The target is a beta/gamma crystallin from Bacteroidota, and the sequence used here may represent a single domain of the protein. Its binding site combines a mostly helical surface with adjoining loop residues. The binder is a helical minibinder of 83 residues.

Target sequence: MKLTIPLLTLLLLITTNSFSQTIADLKLKPKEIPKGGYMVSDGNICITPQACNFYNDIETYSNIVGTVKSKAIQSFKSKADRGSIMYFEFDHVFKGDRFLQGLLWGKAGEPTAEHPEEYLAKGKFLIIWSLQADSPLKEKSETKVETLLQ

Starting binder sequence: MEELIKLLEEVEKEDNENDQVIIFANFLLELLKIVKEKHPELFEEKKEKALEDFEEVRDAKSGVKEKILKIMRETIEEMKKLQ

On the target, the helical part of the site includes Gln50, Thr60, Tyr61, Asn63, Ile64 and the stretch from Arg98 to Trp105, while loops contribute Gly106, Lys107, Ala108 and His115. All structures and binding outcomes described here are computed predictions, not measurements. Each trial makes an edit to the binder and is compared with the reference, the best design up to that point, which is initially the starting design.

## Trial 1: p.Arg58Tyr

Binder Arg58, in helix 3, hydrogen-bonds to the backbone of target Arg98, Gly106 and Ala108 and packs against Gln101 and Gly102, with its charge near that of Arg98. With tyrosine here, predicted binding is essentially unchanged, and the reference stands. The ring rests on target Arg98 and Gly102 and hydrogen-bonds to Gln101, while a main-chain bond to Lys107 persists. New packing and relief from charge repulsion may offset the lost hydrogen bonds.

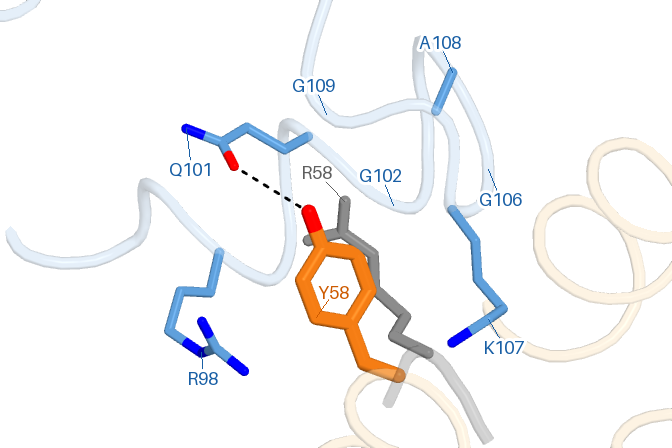
Binder p.Arg58Tyr, with the old side chain in gray, the new one in orange, and target residues including Arg98, Gln101 and Gly102 in blue. Here and below, any dashes link polar atoms that lie close in one sampled model; the text goes by what most predictions agree on, which may be fewer bonds.

## Trial 2: p.Asn18Met

Binder Asn18, in helix 2, forms hydrogen bonds with the backbone of target Lys107 and Ala108. Methionine brings a large predicted loss and is discarded. The model cannot place this variant with confidence, so its contacts are unknown. A longer, nonpolar side chain is probably unable to satisfy the loop's exposed backbone groups.

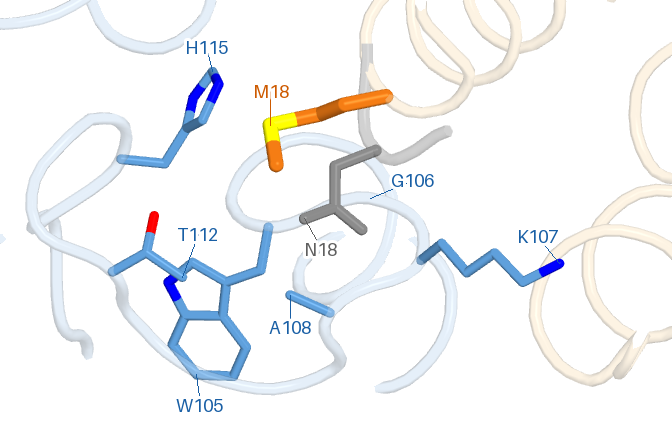
Binder p.Asn18Met beside target Gly106, Lys107 and Ala108.

## Trial 3: p.Phe43His

Binder Phe43, in helix 3, lies against target Asn63. Predicted binding is sharply reduced with histidine, and the edit is dropped. His43 still packs on Asn63, but binder Arg58 loses its packing with target Gln101 and Gly102. The smaller, more polar ring may support the helix less well, although the local contact does not explain so large a loss.

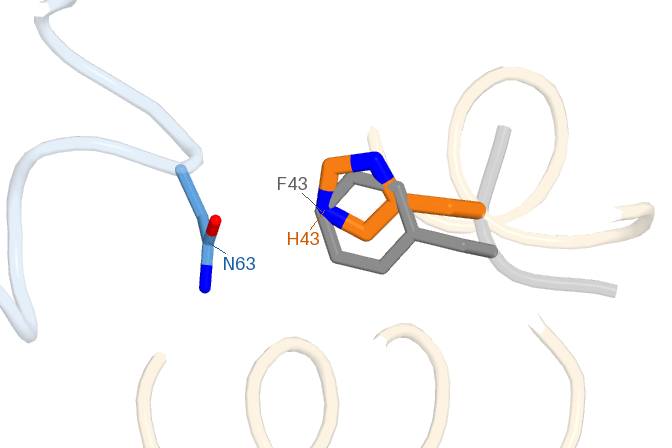
Binder p.Phe43His with target Asn63.

## Trial 4: p.Lys47Glu

Binder Lys47, also in helix 3, hydrogen-bonds to the backbone of target Asn63. The charge reversal causes a large predicted loss and is not kept. No reliable bound arrangement emerges. Lysine presumably donates its bond to a carbonyl oxygen, which glutamate would tend to repel.

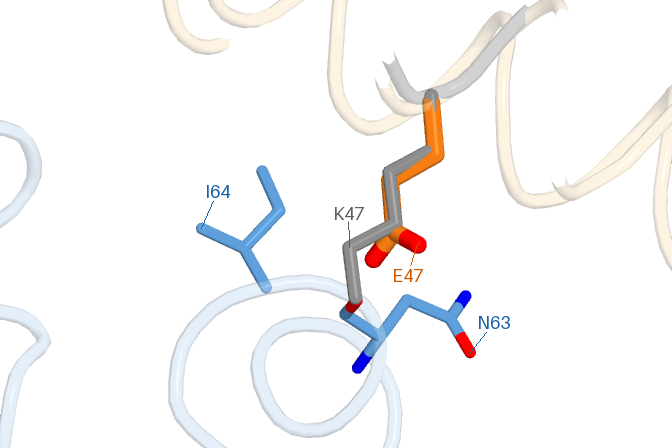
Binder p.Lys47Glu, overlaid on the earlier design's pose, near target Asn63 and Ile64.

## Trial 5: p.Asn18Asp

This edit replaces the binder amide that bonds to the backbone of target Lys107 and Ala108 with a carboxylate. Predicted binding is improved, and the variant becomes the reference. Asp18 keeps the same hydrogen-bond partners. A charged acceptor of similar size probably suits backbone NH groups better, and the positive side chain of Lys107 may add attraction.

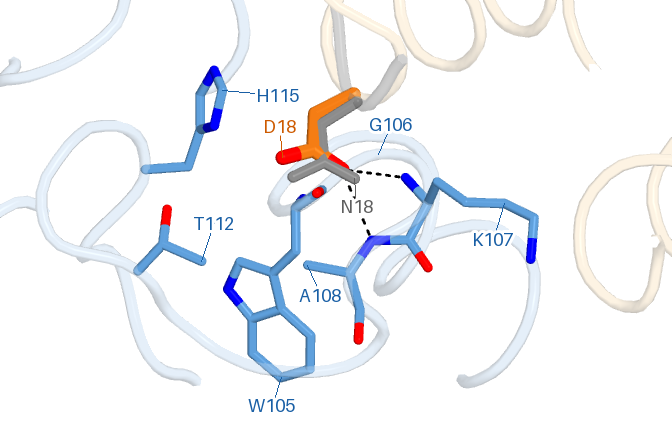
Binder p.Asn18Asp beside target Gly106, Lys107 and Ala108.

## Trial 6: p.Lys47His

Histidine takes the place of binder Lys47, which reaches the backbone of target Asn63. The result is a predicted loss, so lysine stays. His47 preserves the hydrogen bond, so the contacts alone do not account for the difference. Lysine's positive charge or flexible reach may matter too.

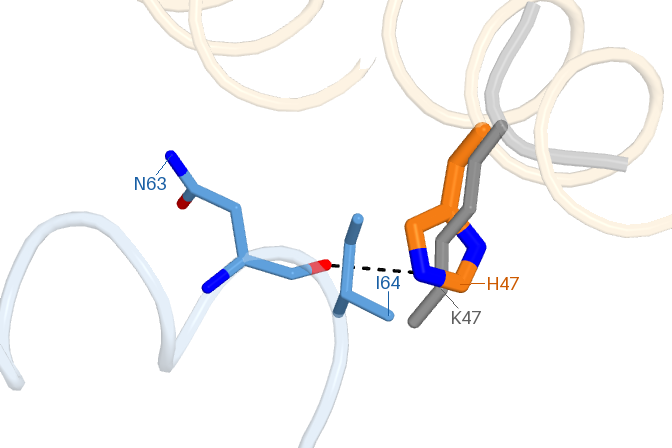
Binder p.Lys47His near target Asn63 and Ile64.

## Trial 7: p.Lys47Asn

Here the binder lysine bonded to the backbone of target Asn63 becomes asparagine. Predicted binding is greatly reduced, and the reference is retained. The binder's placement becomes uncertain. Asparagine can donate a hydrogen bond but may be too short, and like glutamate and histidine it lacks a dependable positive charge.

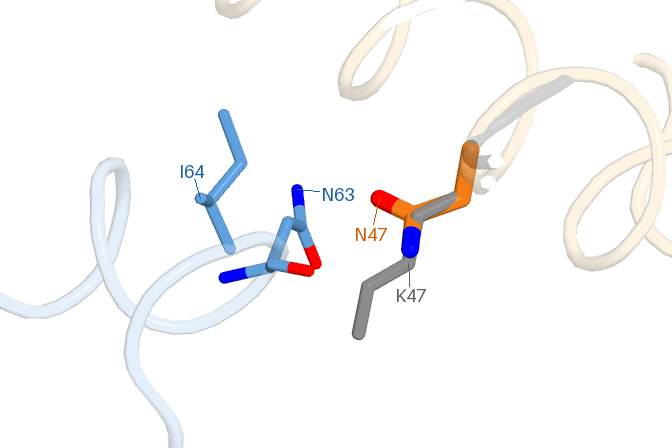
Binder p.Lys47Asn, overlaid on the earlier design's pose, near target Asn63 and Ile64.

## Trial 8: p.Ile22Val

Binder Ile22, in helix 2, packs against target Gln50, Gly106 and His115. Shortening it to valine reduces predicted binding, and the edit is set aside. Val22 touches only Gln50, suggesting that isoleucine's extra carbon is needed to fill the space toward the loop residues.

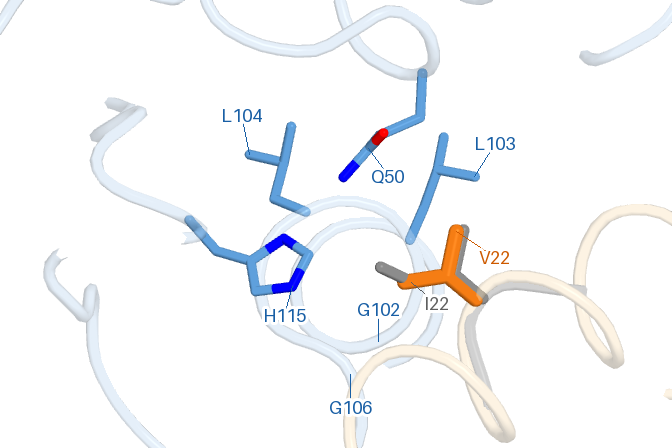
Binder p.Ile22Val among target Gln50, Gly106 and His115.

## Trial 9: p.Phe43Met

The binder ring resting on target Asn63 is exchanged for a flexible, nonpolar chain. A predicted loss follows, leaving Phe43 in place. Met43 still meets Asn63, so contact alone seems insufficient. Phenylalanine's broad, rigid face may fit better.

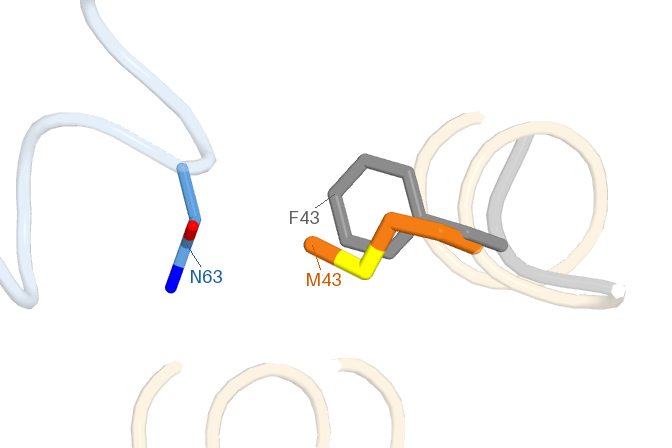
Binder p.Phe43Met with target Asn63.

## Trial 10: p.Arg58Asn

In the current reference, binder Arg58 hydrogen-bonds to target Gln101 and the Arg98 backbone, packs on Gln101 and Gly102, and remains near Arg98's positive charge. Asparagine gives a large predicted loss and is rejected. Asn58 keeps only the main-chain bond to target Lys107, while binder Lys33 newly touches target Thr60. Removing the repulsion apparently cannot compensate when nothing replaces the side chain's contacts.

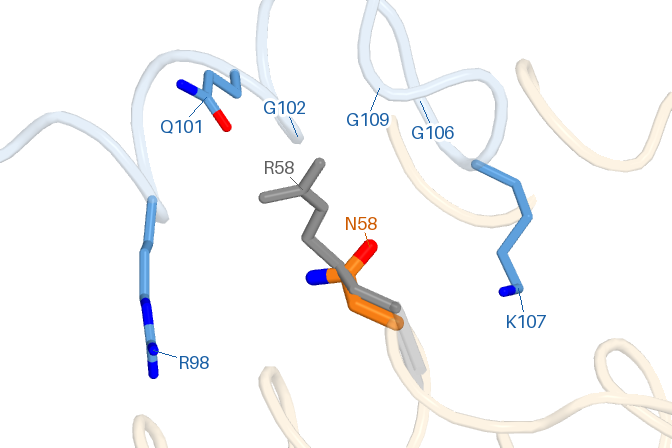
Binder p.Arg58Asn near target Arg98, Gln101, Gly102 and Lys107.

## Trial 11: p.Lys36His

Binder Lys36, in helix 2, hydrogen-bonds to target Asn63. With histidine, predicted binding is reduced, and the edit is not adopted. His36 only grazes Asn63, probably because the ring lacks lysine's reach.

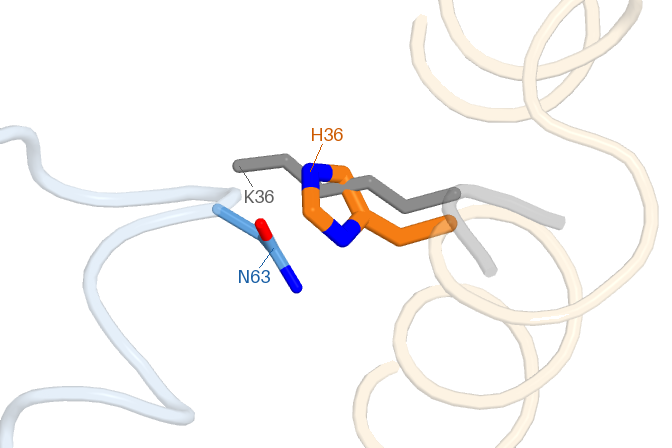
Binder p.Lys36His with target Asn63.

## Trial 12: p.Phe43His

The edit from trial 3, at the binder residue packed against target Asn63, is now made in the presence of Asp18. It produces a predicted loss, less severe than before, and is dropped. His43 scarcely contacts Asn63 here, consistent with a preference for the larger, nonpolar ring.

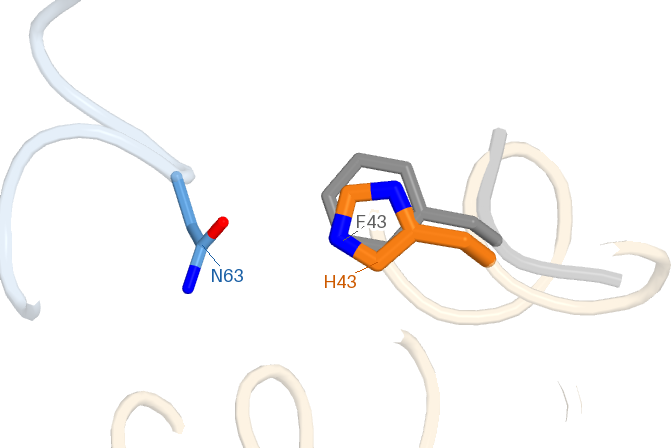
Binder p.Phe43His in trial 12, with target Asn63.

## Trial 13: p.Phe43Leu

Leucine replaces the binder phenylalanine that lies against target Asn63. Predicted binding is strongly reduced, so the reference holds. Leu43 makes only marginal contact with Asn63. Binder Lys47 now packs on that residue, while binder Lys36 loses its hydrogen bond to it. Since histidine, methionine and leucine all fall short, both a ring and a nonpolar surface appear to matter.

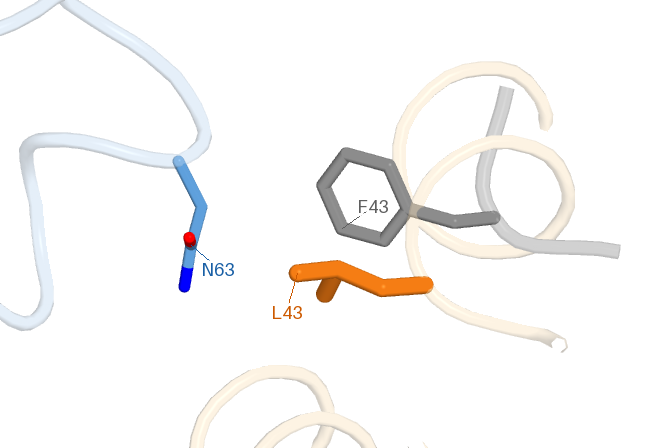
Binder p.Phe43Leu with target Asn63.

## Trial 14: p.Arg58Leu

Binder Arg58, which contacts target Gln101, Gly102 and the Arg98 backbone while sitting near Arg98's charge, becomes leucine. The edit yields a predicted gain and joins Asp18 in the reference. Leu58 packs on target Arg98 and keeps the main-chain bond to Lys107. It probably helps by removing repulsion while supplying packing that asparagine lacks. Tyrosine also packs on Arg98 but gives no gain in the starting design, so a compact shape may count as well.

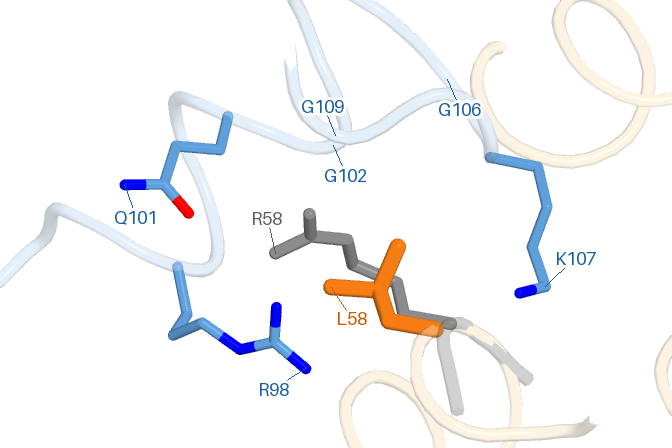
Binder p.Arg58Leu near target Arg98, Gln101, Gly102 and Lys107.

## Trial 15: p.Lys46Leu

Binder Lys46, in helix 3, has no persistent contact with the target. Predicted binding is about the same with leucine, and the edit is not carried forward. Leu46 likewise stays clear of the target, which probably explains the tolerance. Elsewhere, binder Val21 comes to touch target Gly102.

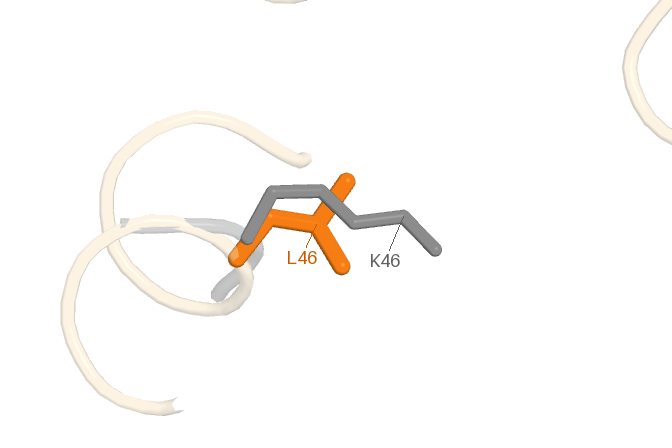
Binder p.Lys46Leu, with no target residue near enough to be drawn.

## Trial 16: p.Ala25Val

Binder Ala25, in helix 2, sits against target Phe99. Valine leads to a large predicted loss and is discarded. Val25 touches both Phe99 and Leu103 of the target, but binder Phe54 loses contact with target Gly102. The branched side chain may wedge a closely fitted interface apart, and valine is also less suited to helices.

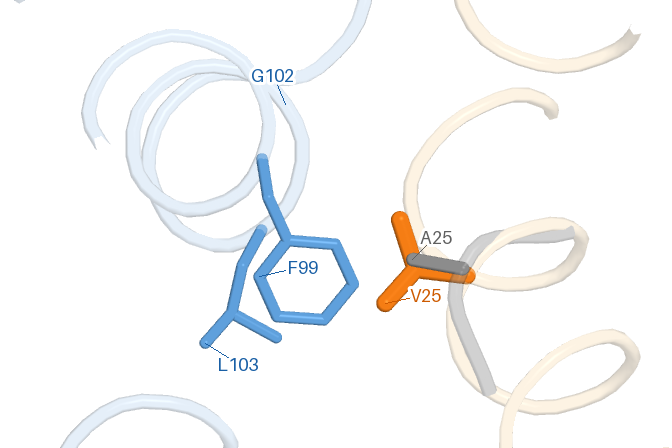
Binder p.Ala25Val facing target Phe99, Gly102 and Leu103.

## Trial 17: p.Leu29Ala

Binder Leu29, one helical turn further on, packs against target Thr60, Tyr61, Ile64 and Phe99. Alanine improves predicted binding, and this variant becomes the reference. Ala29 touches only Tyr61, but other binder residues gain contacts: Asp18 packs on target Ala108, Ile22 packs on Trp105, and Asn26 hydrogen-bonds to Tyr61. Removing bulk probably lets helix 2 settle more closely along the target.

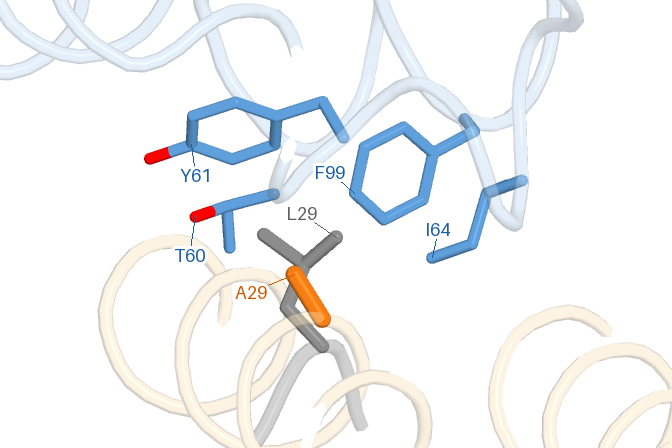
Binder p.Leu29Ala among target Thr60, Tyr61, Ile64 and Phe99.

## Trial 18: p.Glu17Lys

Binder Glu17, in helix 2, packs against target Lys107. Reversing its charge leaves predicted binding effectively unchanged, and Glu17 is kept. Lys17 only brushes Lys107, suggesting that this contact contributes little despite the originally opposite charges.

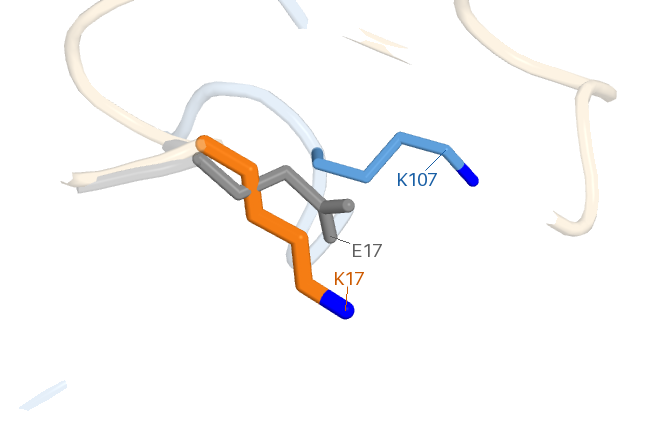
Binder p.Glu17Lys with target Lys107.

## Final design and target preferences

The best design overall carries p.Asn18Asp + p.Leu29Ala + p.Arg58Leu. Its predicted binding is greatly improved over the starting design, and its interface is modelled with confidence.

Final binder sequence: MEELIKLLEEVEKEDNEDDQVIIFANFLAELLKIVKEKHPELFEEKKEKALEDFEEVLDAKSGVKEKILKIMRETIEEMKKLQ

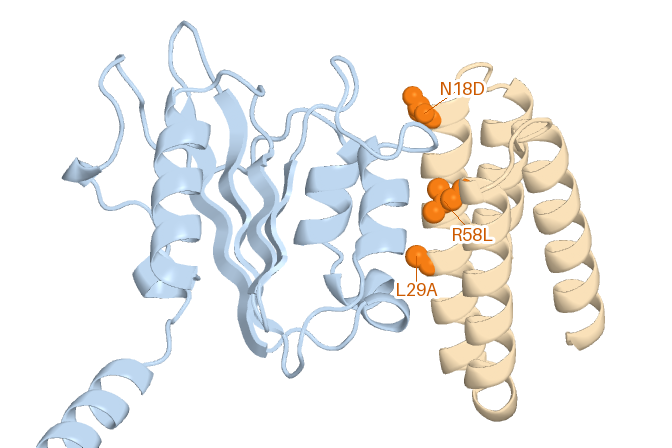
The final complex, with the target in pale blue, the binder in pale orange, and side chains that differ from the start as orange spheres.

At the target's Gly106 to Ala108 loop, the predictions favor a short, negatively charged acceptor at binder position 18, with aspartate ahead of asparagine and methionine far behind. They favor isoleucine over valine at binder position 22, filling the space among target Gln50, Trp105, Gly106 and His115. Facing target Phe99 and Tyr61, they favor alanine at binder positions 25 and 29, where extra bulk appears to obstruct a close fit.

Around target Asn63, the predictions favor binder Phe43 and Lys47 over every replacement tried. Binder Lys36 is also preferred to histidine, although its hydrogen bond is absent from the final model. Beside target Arg98, leucine is favored at binder position 58. Binder Glu55 and Asp59 form salt bridges with that arginine, and binder Phe54 packs on target Phe99 and Gly102, but these positions are untested. Binder positions 17 and 46 tolerate the edits tried.

The predictions argue against crowding helix 2, shortening the side chains that reach target Asn63, and leaving either a positive charge or a short polar residue at binder position 58.